The target was a putative pterin-4-alpha-carbinolamine dehydratase from the Terrabacteria group: MSDAADKNVLDDEQITEALAELPGWAHTEGALTFTAKCESAEAAIGLFDKIAAAAENANHHPDVLWSYNEITVDLSSHDVGGVTQRDTRLAKTISGLAEAAGAQVYDGQD

The starting binder was a 114-residue nanobody: QVQLVESGGGLVQAGGSLRLSCAASGSISSLHRAGWYRQAPGKQRELVAAILGFRLIVYADSVKGRFTLSRDNAKNTVYLQMNSLKPEDTAVYYCNVLDDEEYWGQGTQVTVSS

Computed backbone of the complex, before any changes:
């Protein structure tokens, strides 16, 4: 059950603190974005299915882009125009799913 | 079929600039995931810069502030502007696009003389 705190737009300090525990996620243009590189296109499909299920359970849905063996996720709270705890909470879940799938994260090195 | 046509490589003096282009043709419909890798002799291929989906562009630490990745969706082309070139930037540069599968260009040589 969400409450009023779930709709609070996080400031830069709060987002920086959240990102410290979210390797591979970046904050840009009012959203959190993440790209997972899977071992195969089939593995990427499997990861997408798990992300979709998590989004349904949270009643909070990202934008998702699938390109071959990569899944890119973009999280924002459009109703309040920024990043909220709904976004950082789902990002933590997605990170766990990507790790369980053995996916690699982009950090500027390959 | 799908083709990535690279251009803009060559020989340049240290401190100079080059602009690489990669024009995508065939069934590639978007450049949401596209970028450049490079490989110097005796080294592993490394990411130089890439567009990652919606809005993020990532750069290798060694090129940040000197290289700029951009795209022109109307021309289905990705560009790498390389400024303040150093001899250690010498490599074959490969265009890379992920769409329905992974696509690579044939590579273009960049040589930076000291």

The site lay across the target's beta strands and neighboring loops, where L65, Y68 and Y106 offered greasy surface among the acidic E29, D63, E70 and D74. The nanobody met it with all three binding loops: H32 and R33 in CDR1, a stretch from L52 to L56 in CDR2, and several residues from L98 to E102 in CDR3. Numbering runs sequentially along each chain, without an antibody scheme.

Every structure and binding change here came from a prediction model, and none was measured. Each variant was built on the best design so far, the parent sequence, and compared with it.

The first variant paired L56→R in CDR2 with D99→Q in CDR3, and predicted binding improved. R56 kept the leucine's packing against target A26 and T33 and added a hydrogen bond to the backbone of target D107. Position 99 bonded to target Y68 backbone to backbone, both before and after. Both swaps made the binder less negative, which may have suited this acidic site, though their contributions could not be separated. Both entered the parent sequence.

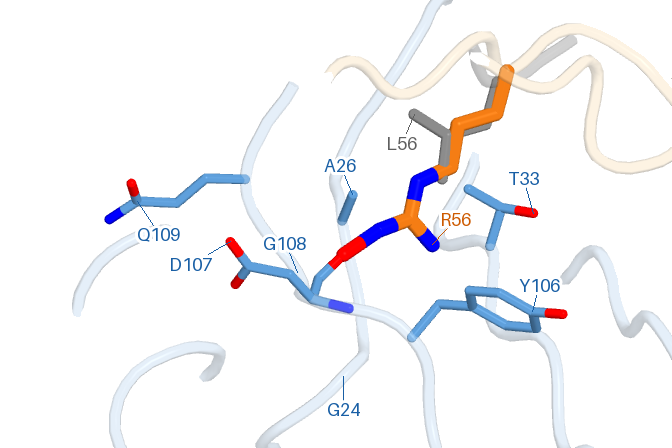
L56→R near target A26, T33 and D107, with the old side chain in gray, the new one in orange and target residues in blue. In every panel, a dashed line is a polar contact in that particular model; a bond that most other predictions lack is treated as absent in the text.

When R33→S, G53→T and R55→Y were introduced together, modelled binding was greatly weakened. R33 had formed a salt bridge with target E70 and a hydrogen bond to target Y106, while R55 had paired with target E29 and D74. G53 had only grazed the surface. The model could no longer place the binder reliably, plausibly because serine and tyrosine could not replace those charges.

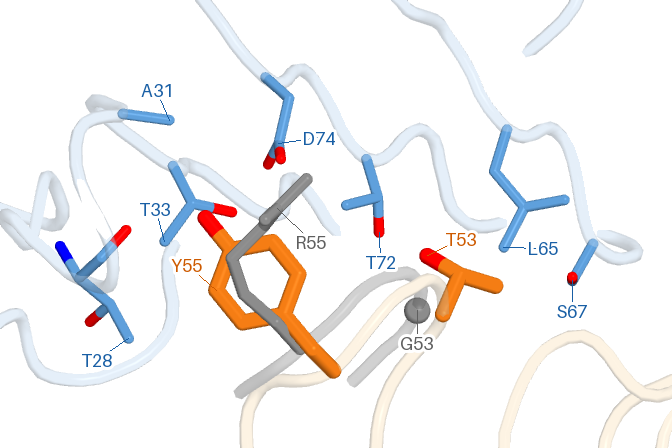
R55→Y and G53→T, laid onto the parent's pose, near target T28, L65, T72 and D74.

Following G53→S and I57→L in CDR2, predicted binding was sharply reduced, and no dependable pose emerged. G53 had lightly brushed target L65 and T72, and I57 had made no consistent contact, so lost contacts explained little. Glycine can fit tight spaces and take backbone angles that other residues resist, either of which might have mattered.

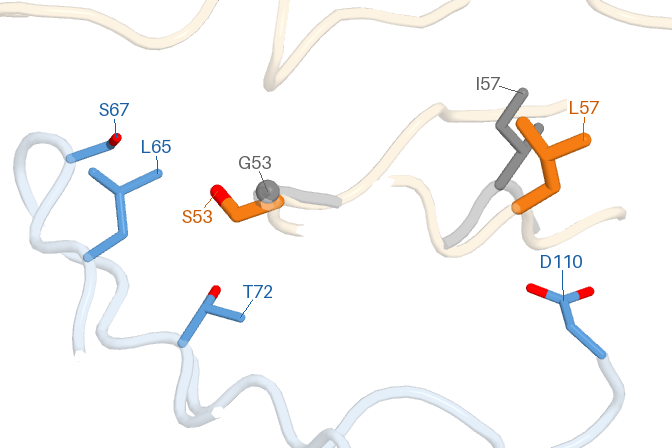
G53→S and I57→L with target L65, S67, T72 and D110.

Versus the parent sequence, L98→Y in CDR3 was predicted to bind far worse. The leucine had rested against target E70, but with tyrosine the binder's position became uncertain. A broad, rigid ring may have been a poor fit there.

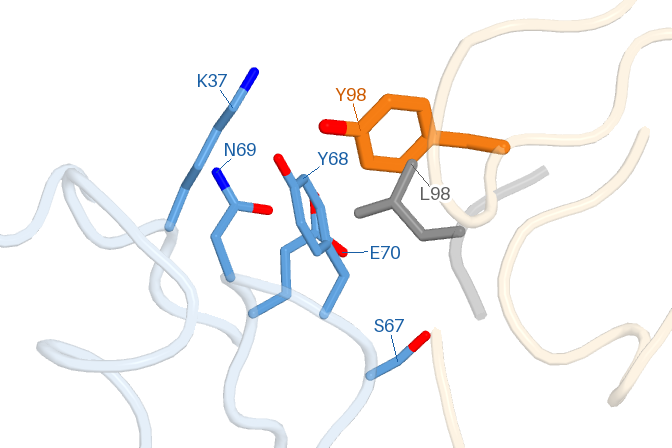
L98→Y beside target K37, S67, N69 and E70.

Next came R33→Y alone, and computed binding deteriorated badly. Arginine had packed against target E70, paired with its charge and hydrogen-bonded to target Y106. Tyrosine can pack and donate a hydrogen bond, but it carries no positive charge, which probably helps explain why the model found no convincing complex.

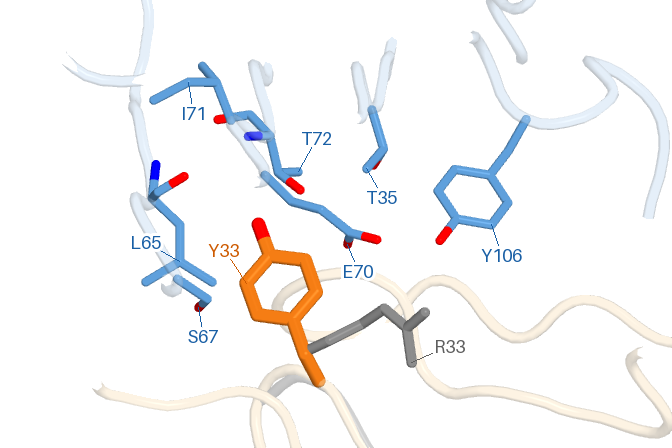
R33→Y, laid onto the parent's pose, near target S67, E70 and Y106.

When F54→W was introduced in CDR2, predicted binding was improved. Phenylalanine had lain against target D63, V64, L65, T72 and D74, and tryptophan kept all of these but T72. The contacts alone did not explain the gain, though the larger ring may have covered the strand surface more fully. W54 was carried forward.

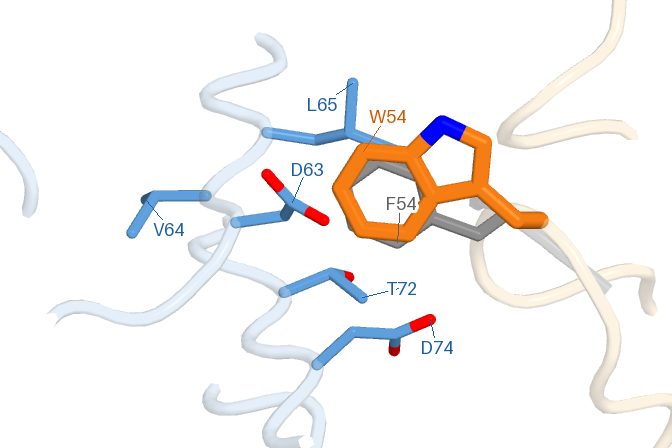
F54→W against target D63, V64, L65, T72 and D74.

Following L52→R and R55→P in CDR2, modelled binding fell steeply. L52 had packed against target T35 and Y106. R55 had lain along target T28, E29 and A31, bonding to the E29 backbone as well as forming its salt bridges. One swap put a charge at a packing position, while the other removed a charge and constrained the loop. Either could account for the lack of a settled pose.

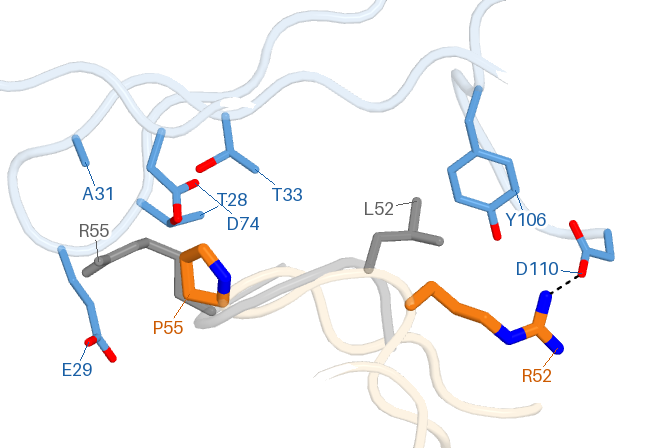
L52→R and R55→P near target T28, E29, D74 and Y106.

A variant combining R56→Y, E101→G and E102→Y was expected to bind far worse than the parent sequence. By now R56 was hydrogen-bonding to the backbone of target G24 and Y106, and both CDR3 glutamates leaned on target Y68. With two loops altered and no trustworthy pose, the damage could not be assigned to one swap.

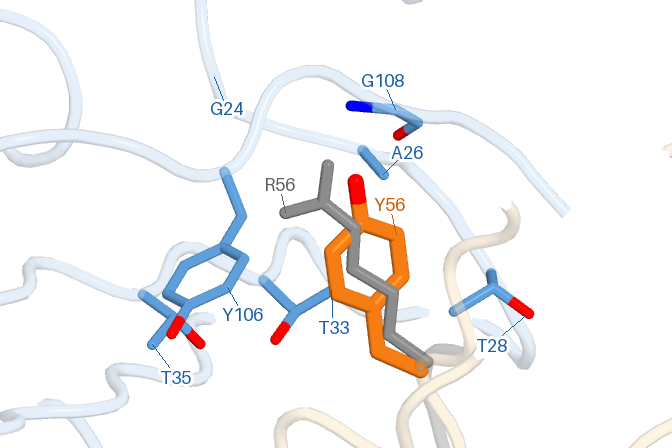
R56→Y, laid onto the parent's pose, near target G24, A26, T33 and Y106.

With L52→D on its own, predicted binding deteriorated severely, and the binder had no clear placement. Aspartate is shorter than leucine and costly to strip of water, so it was probably a poor substitute for hydrocarbon packing against target T35 and Y106.

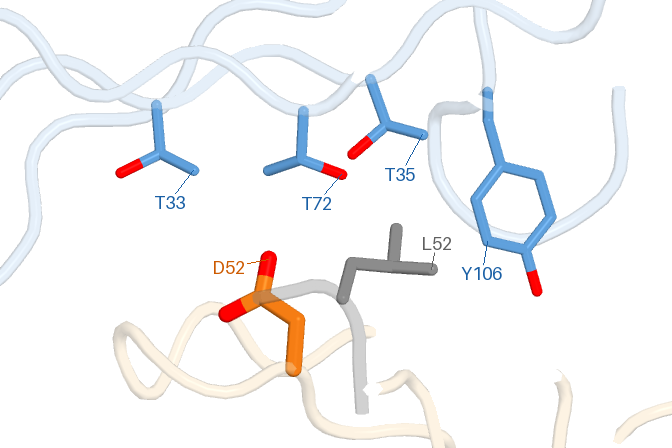
L52→D among target T33, T35, T72 and Y106.

When R33→E, G53→M and R55→H were introduced, computed binding was greatly weakened. No reliable complex formed in the model, and there were several likely reasons. Glutamate put a negative charge where R33 had paired with target E70, methionine added bulk where glycine had none, and histidine lacked the reach and steady charge R55 had offered target E29 and D74.

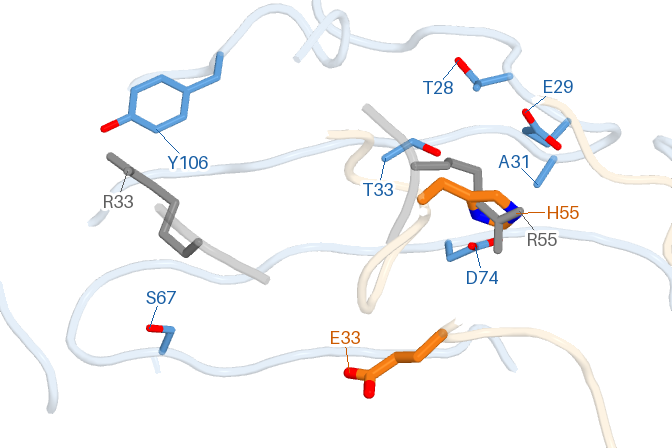
R55→H and R33→E near target E29, S67, D74 and Y106.

Following D100→Y in CDR3, predicted binding was essentially unaltered. Both side chains made only glancing contact with target Y68, which suggested that the position contributed little. The parent sequence kept D100.

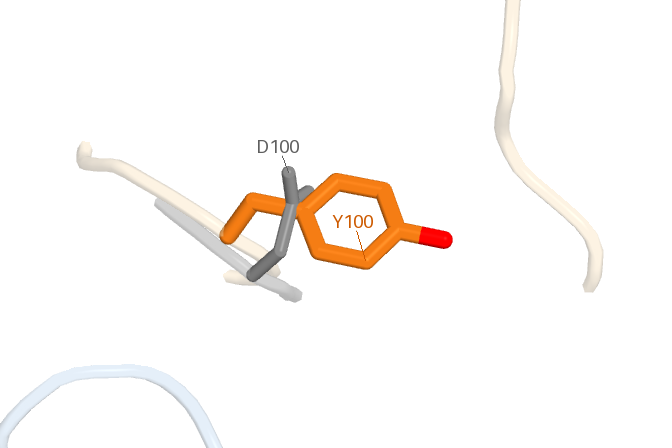
D100→Y, with no target residue close enough to be drawn.

Versus the parent sequence, H32→N in CDR1 bound about equally well in the model. Histidine had packed against target L65, whereas the smaller asparagine just skimmed it. That contact seemed dispensable, but with nothing gained, the parent sequence stayed as it was.

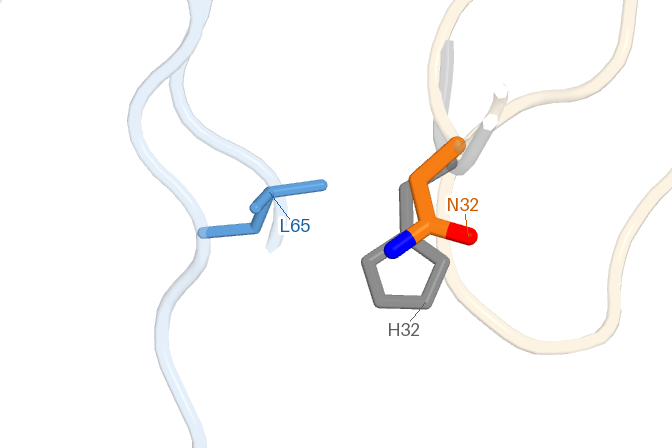
H32→N beside target L65.

Then came G53→D alone, and predicted binding deteriorated drastically, leaving no dependable pose. Glycine's slight contact with target L65 and T72 had evidently understated its role. Every replacement tried here had accompanied a large loss, whether charged or neutral, which pointed to a need for space or backbone flexibility.

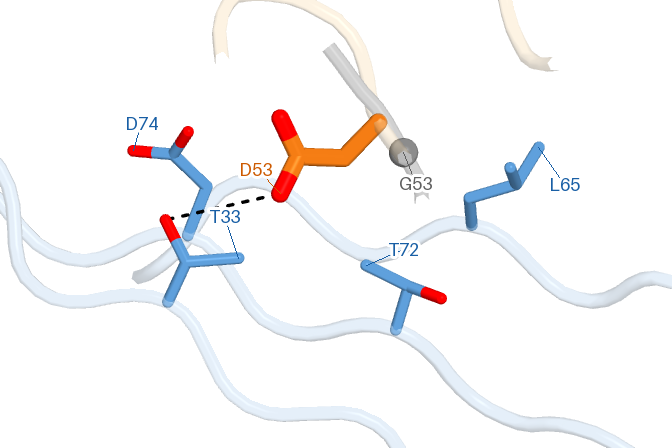
G53→D near target T33, L65, T72 and D74.

When R56→T was introduced, modelled binding was weakened. Threonine lost the hydrogen bonds to the backbone of target G24 and Y106 and the packing on target A26, keeping only a faint touch on target T33. Binder W54 picked up target T72, but this did not compensate. The position seemed to reward a long side chain with hydrogen-bond donors at its tip.

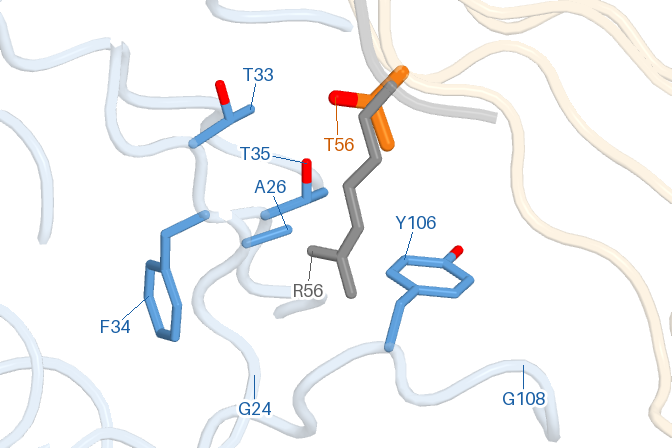
R56→T near target G24, A26, T33 and Y106.

Following R56→H and L98→S, predicted binding was heavily reduced, and the model could not settle on a pose. Both swaps shortened a contacting side chain. Histidine probably could not reach the backbone groups that arginine had, and serine offered little to replace leucine's packing against target E70.

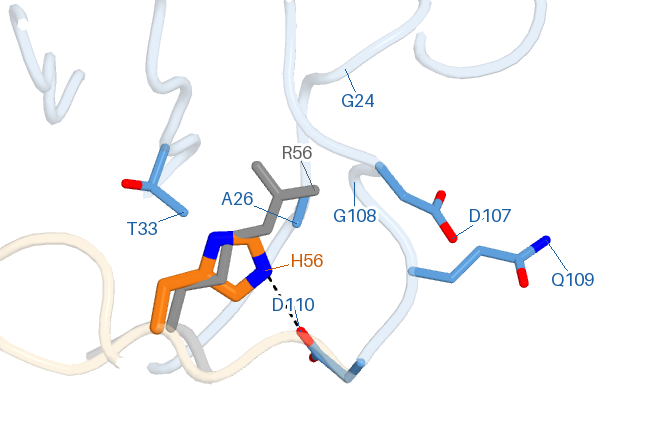
R56→H near target G24, A26, T33 and D110.

Versus the parent sequence, the combination of L52→I, I57→L and D100→L was computed to bind far worse, with no credible pose. Binder I57 had only brushed target Q109 and D110, and D100 had already tolerated tyrosine. Isoleucine branches closer to the backbone than leucine, which might have spoiled the fit of position 52 against target T35 and Y106. However, I57→L had also appeared in an earlier large loss, so the cause stayed open.

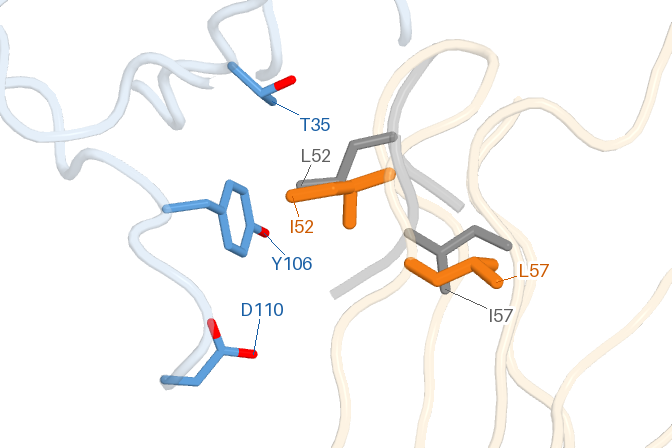
L52→I and I57→L with target T35, Y106 and D110.

The next variant brought together H32→N, V58→I and L98→K, one in each loop, and predicted binding improved greatly. Where leucine had merely packed against target E70, K98 added a salt bridge to it, a hydrogen bond to target N69 and packing on target S67, despite the like charge of target K37 nearby. Slender, flexible lysine apparently fitted where tyrosine had not. In CDR2, V58 had touched target G108, and the larger I58 also reached Y106 and Q109.

N32 again just skimmed target L65, and since that swap had been neutral alone, the other two were the likelier sources of the gain. Elsewhere, binder R33 gained contact with target S67, L52 lost target T35, and R56 lost its bond to the target Y106 backbone. All three swaps joined the parent sequence.

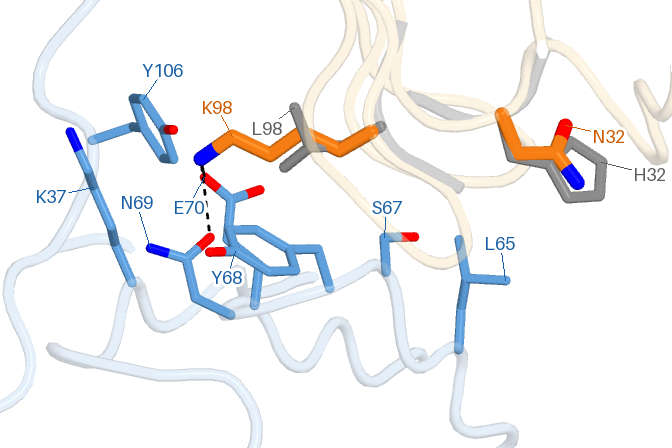
L98→K and H32→N near target K37, L65, S67, N69 and E70.

When I58→E was introduced, modelled binding was greatly weakened. Glutamate still touched target G108 and hydrogen-bonded to its backbone, but gave up the packing on target Y106 and Q109. The losses spread: binder R56 lost a salt bridge with target D110, and binder Y59 and D61 lost their hold on target Q109. Hydrophobic packing at position 58 seemed to keep the target's tail in place.

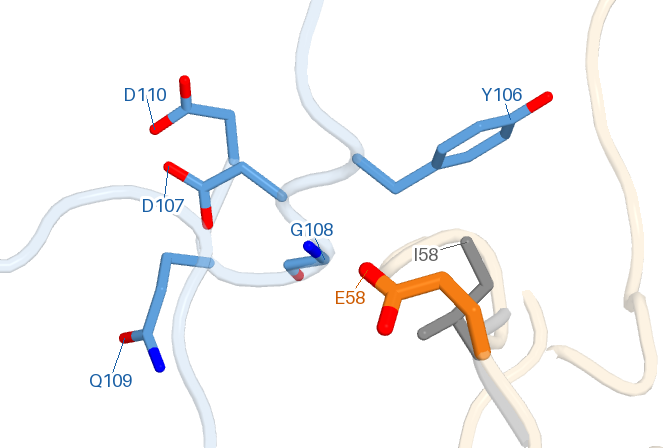
I58→E along target Y106, G108, Q109 and D110.

Following R33→S, L52→I and R55→V, predicted binding was sharply reduced, and the pose became unreliable. The swaps removed the arginines that paired with target E70, E29 and D74 and reshaped the side chain resting on target Y106. As in the other variants lacking both arginines, lost charge pairing was a likely contributor.

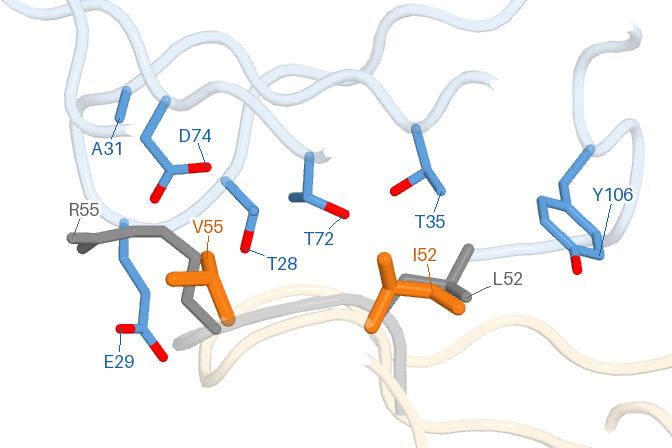
R55→V and L52→I, laid onto the parent's pose, near target E29, T35, D74 and Y106.

The best design overall carried H32→N, F54→W, L56→R, V58→I, L98→K and D99→Q. It was predicted to bind far better than the start, with a confidently modelled interface.

Its sequence was: QVQLVESGGGLVQAGGSLRLSCAASGSISSLNRAGWYRQAPGKQRELVAAILGWRRIIYADSVKGRFTLSRDNAKNTVYLQMNSLKPEDTAVYYCNVKQDEEYWGQGTQVTVSS

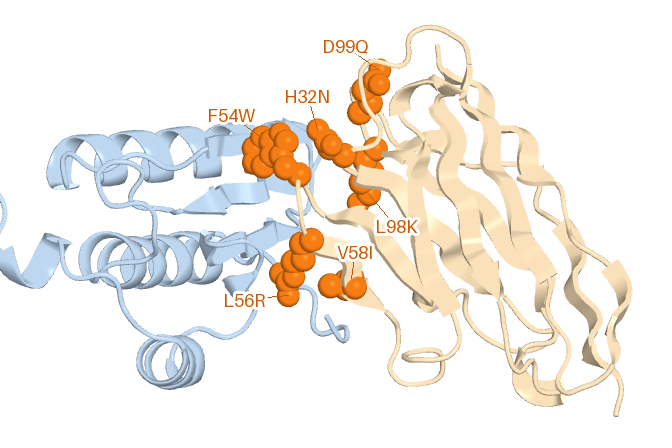
The final complex, with the target in pale blue, the binder in pale orange and the side chains that differ from the start as orange spheres.

For this target, the predictions favor long, positively charged binder side chains facing the acidic residues: R33 and K98 at target E70, R55 at target E29 and D74, and R56 reaching target D110 and the G24 backbone. The case for R55 is less direct, since it was never swapped alone, and the same is true of introducing K98.

Between those charges, they favor close packing: tryptophan at binder position 54 over target D63 to L65, leucine at 52 against target Y106, and isoleucine at 58 along target Y106, G108 and Q109. Backbone bonds from binder Y59 to target Q109 and from binder Q99 to target Y68 support the edges, as do the framework residues L47, D61 and K64. Binder positions 32 and 100 appear more forgiving. The changes to avoid, on these predictions, are acidic residues at 52 or 58, tyrosine at 33 or 98, a short side chain at 56, and replacing the glycine at 53.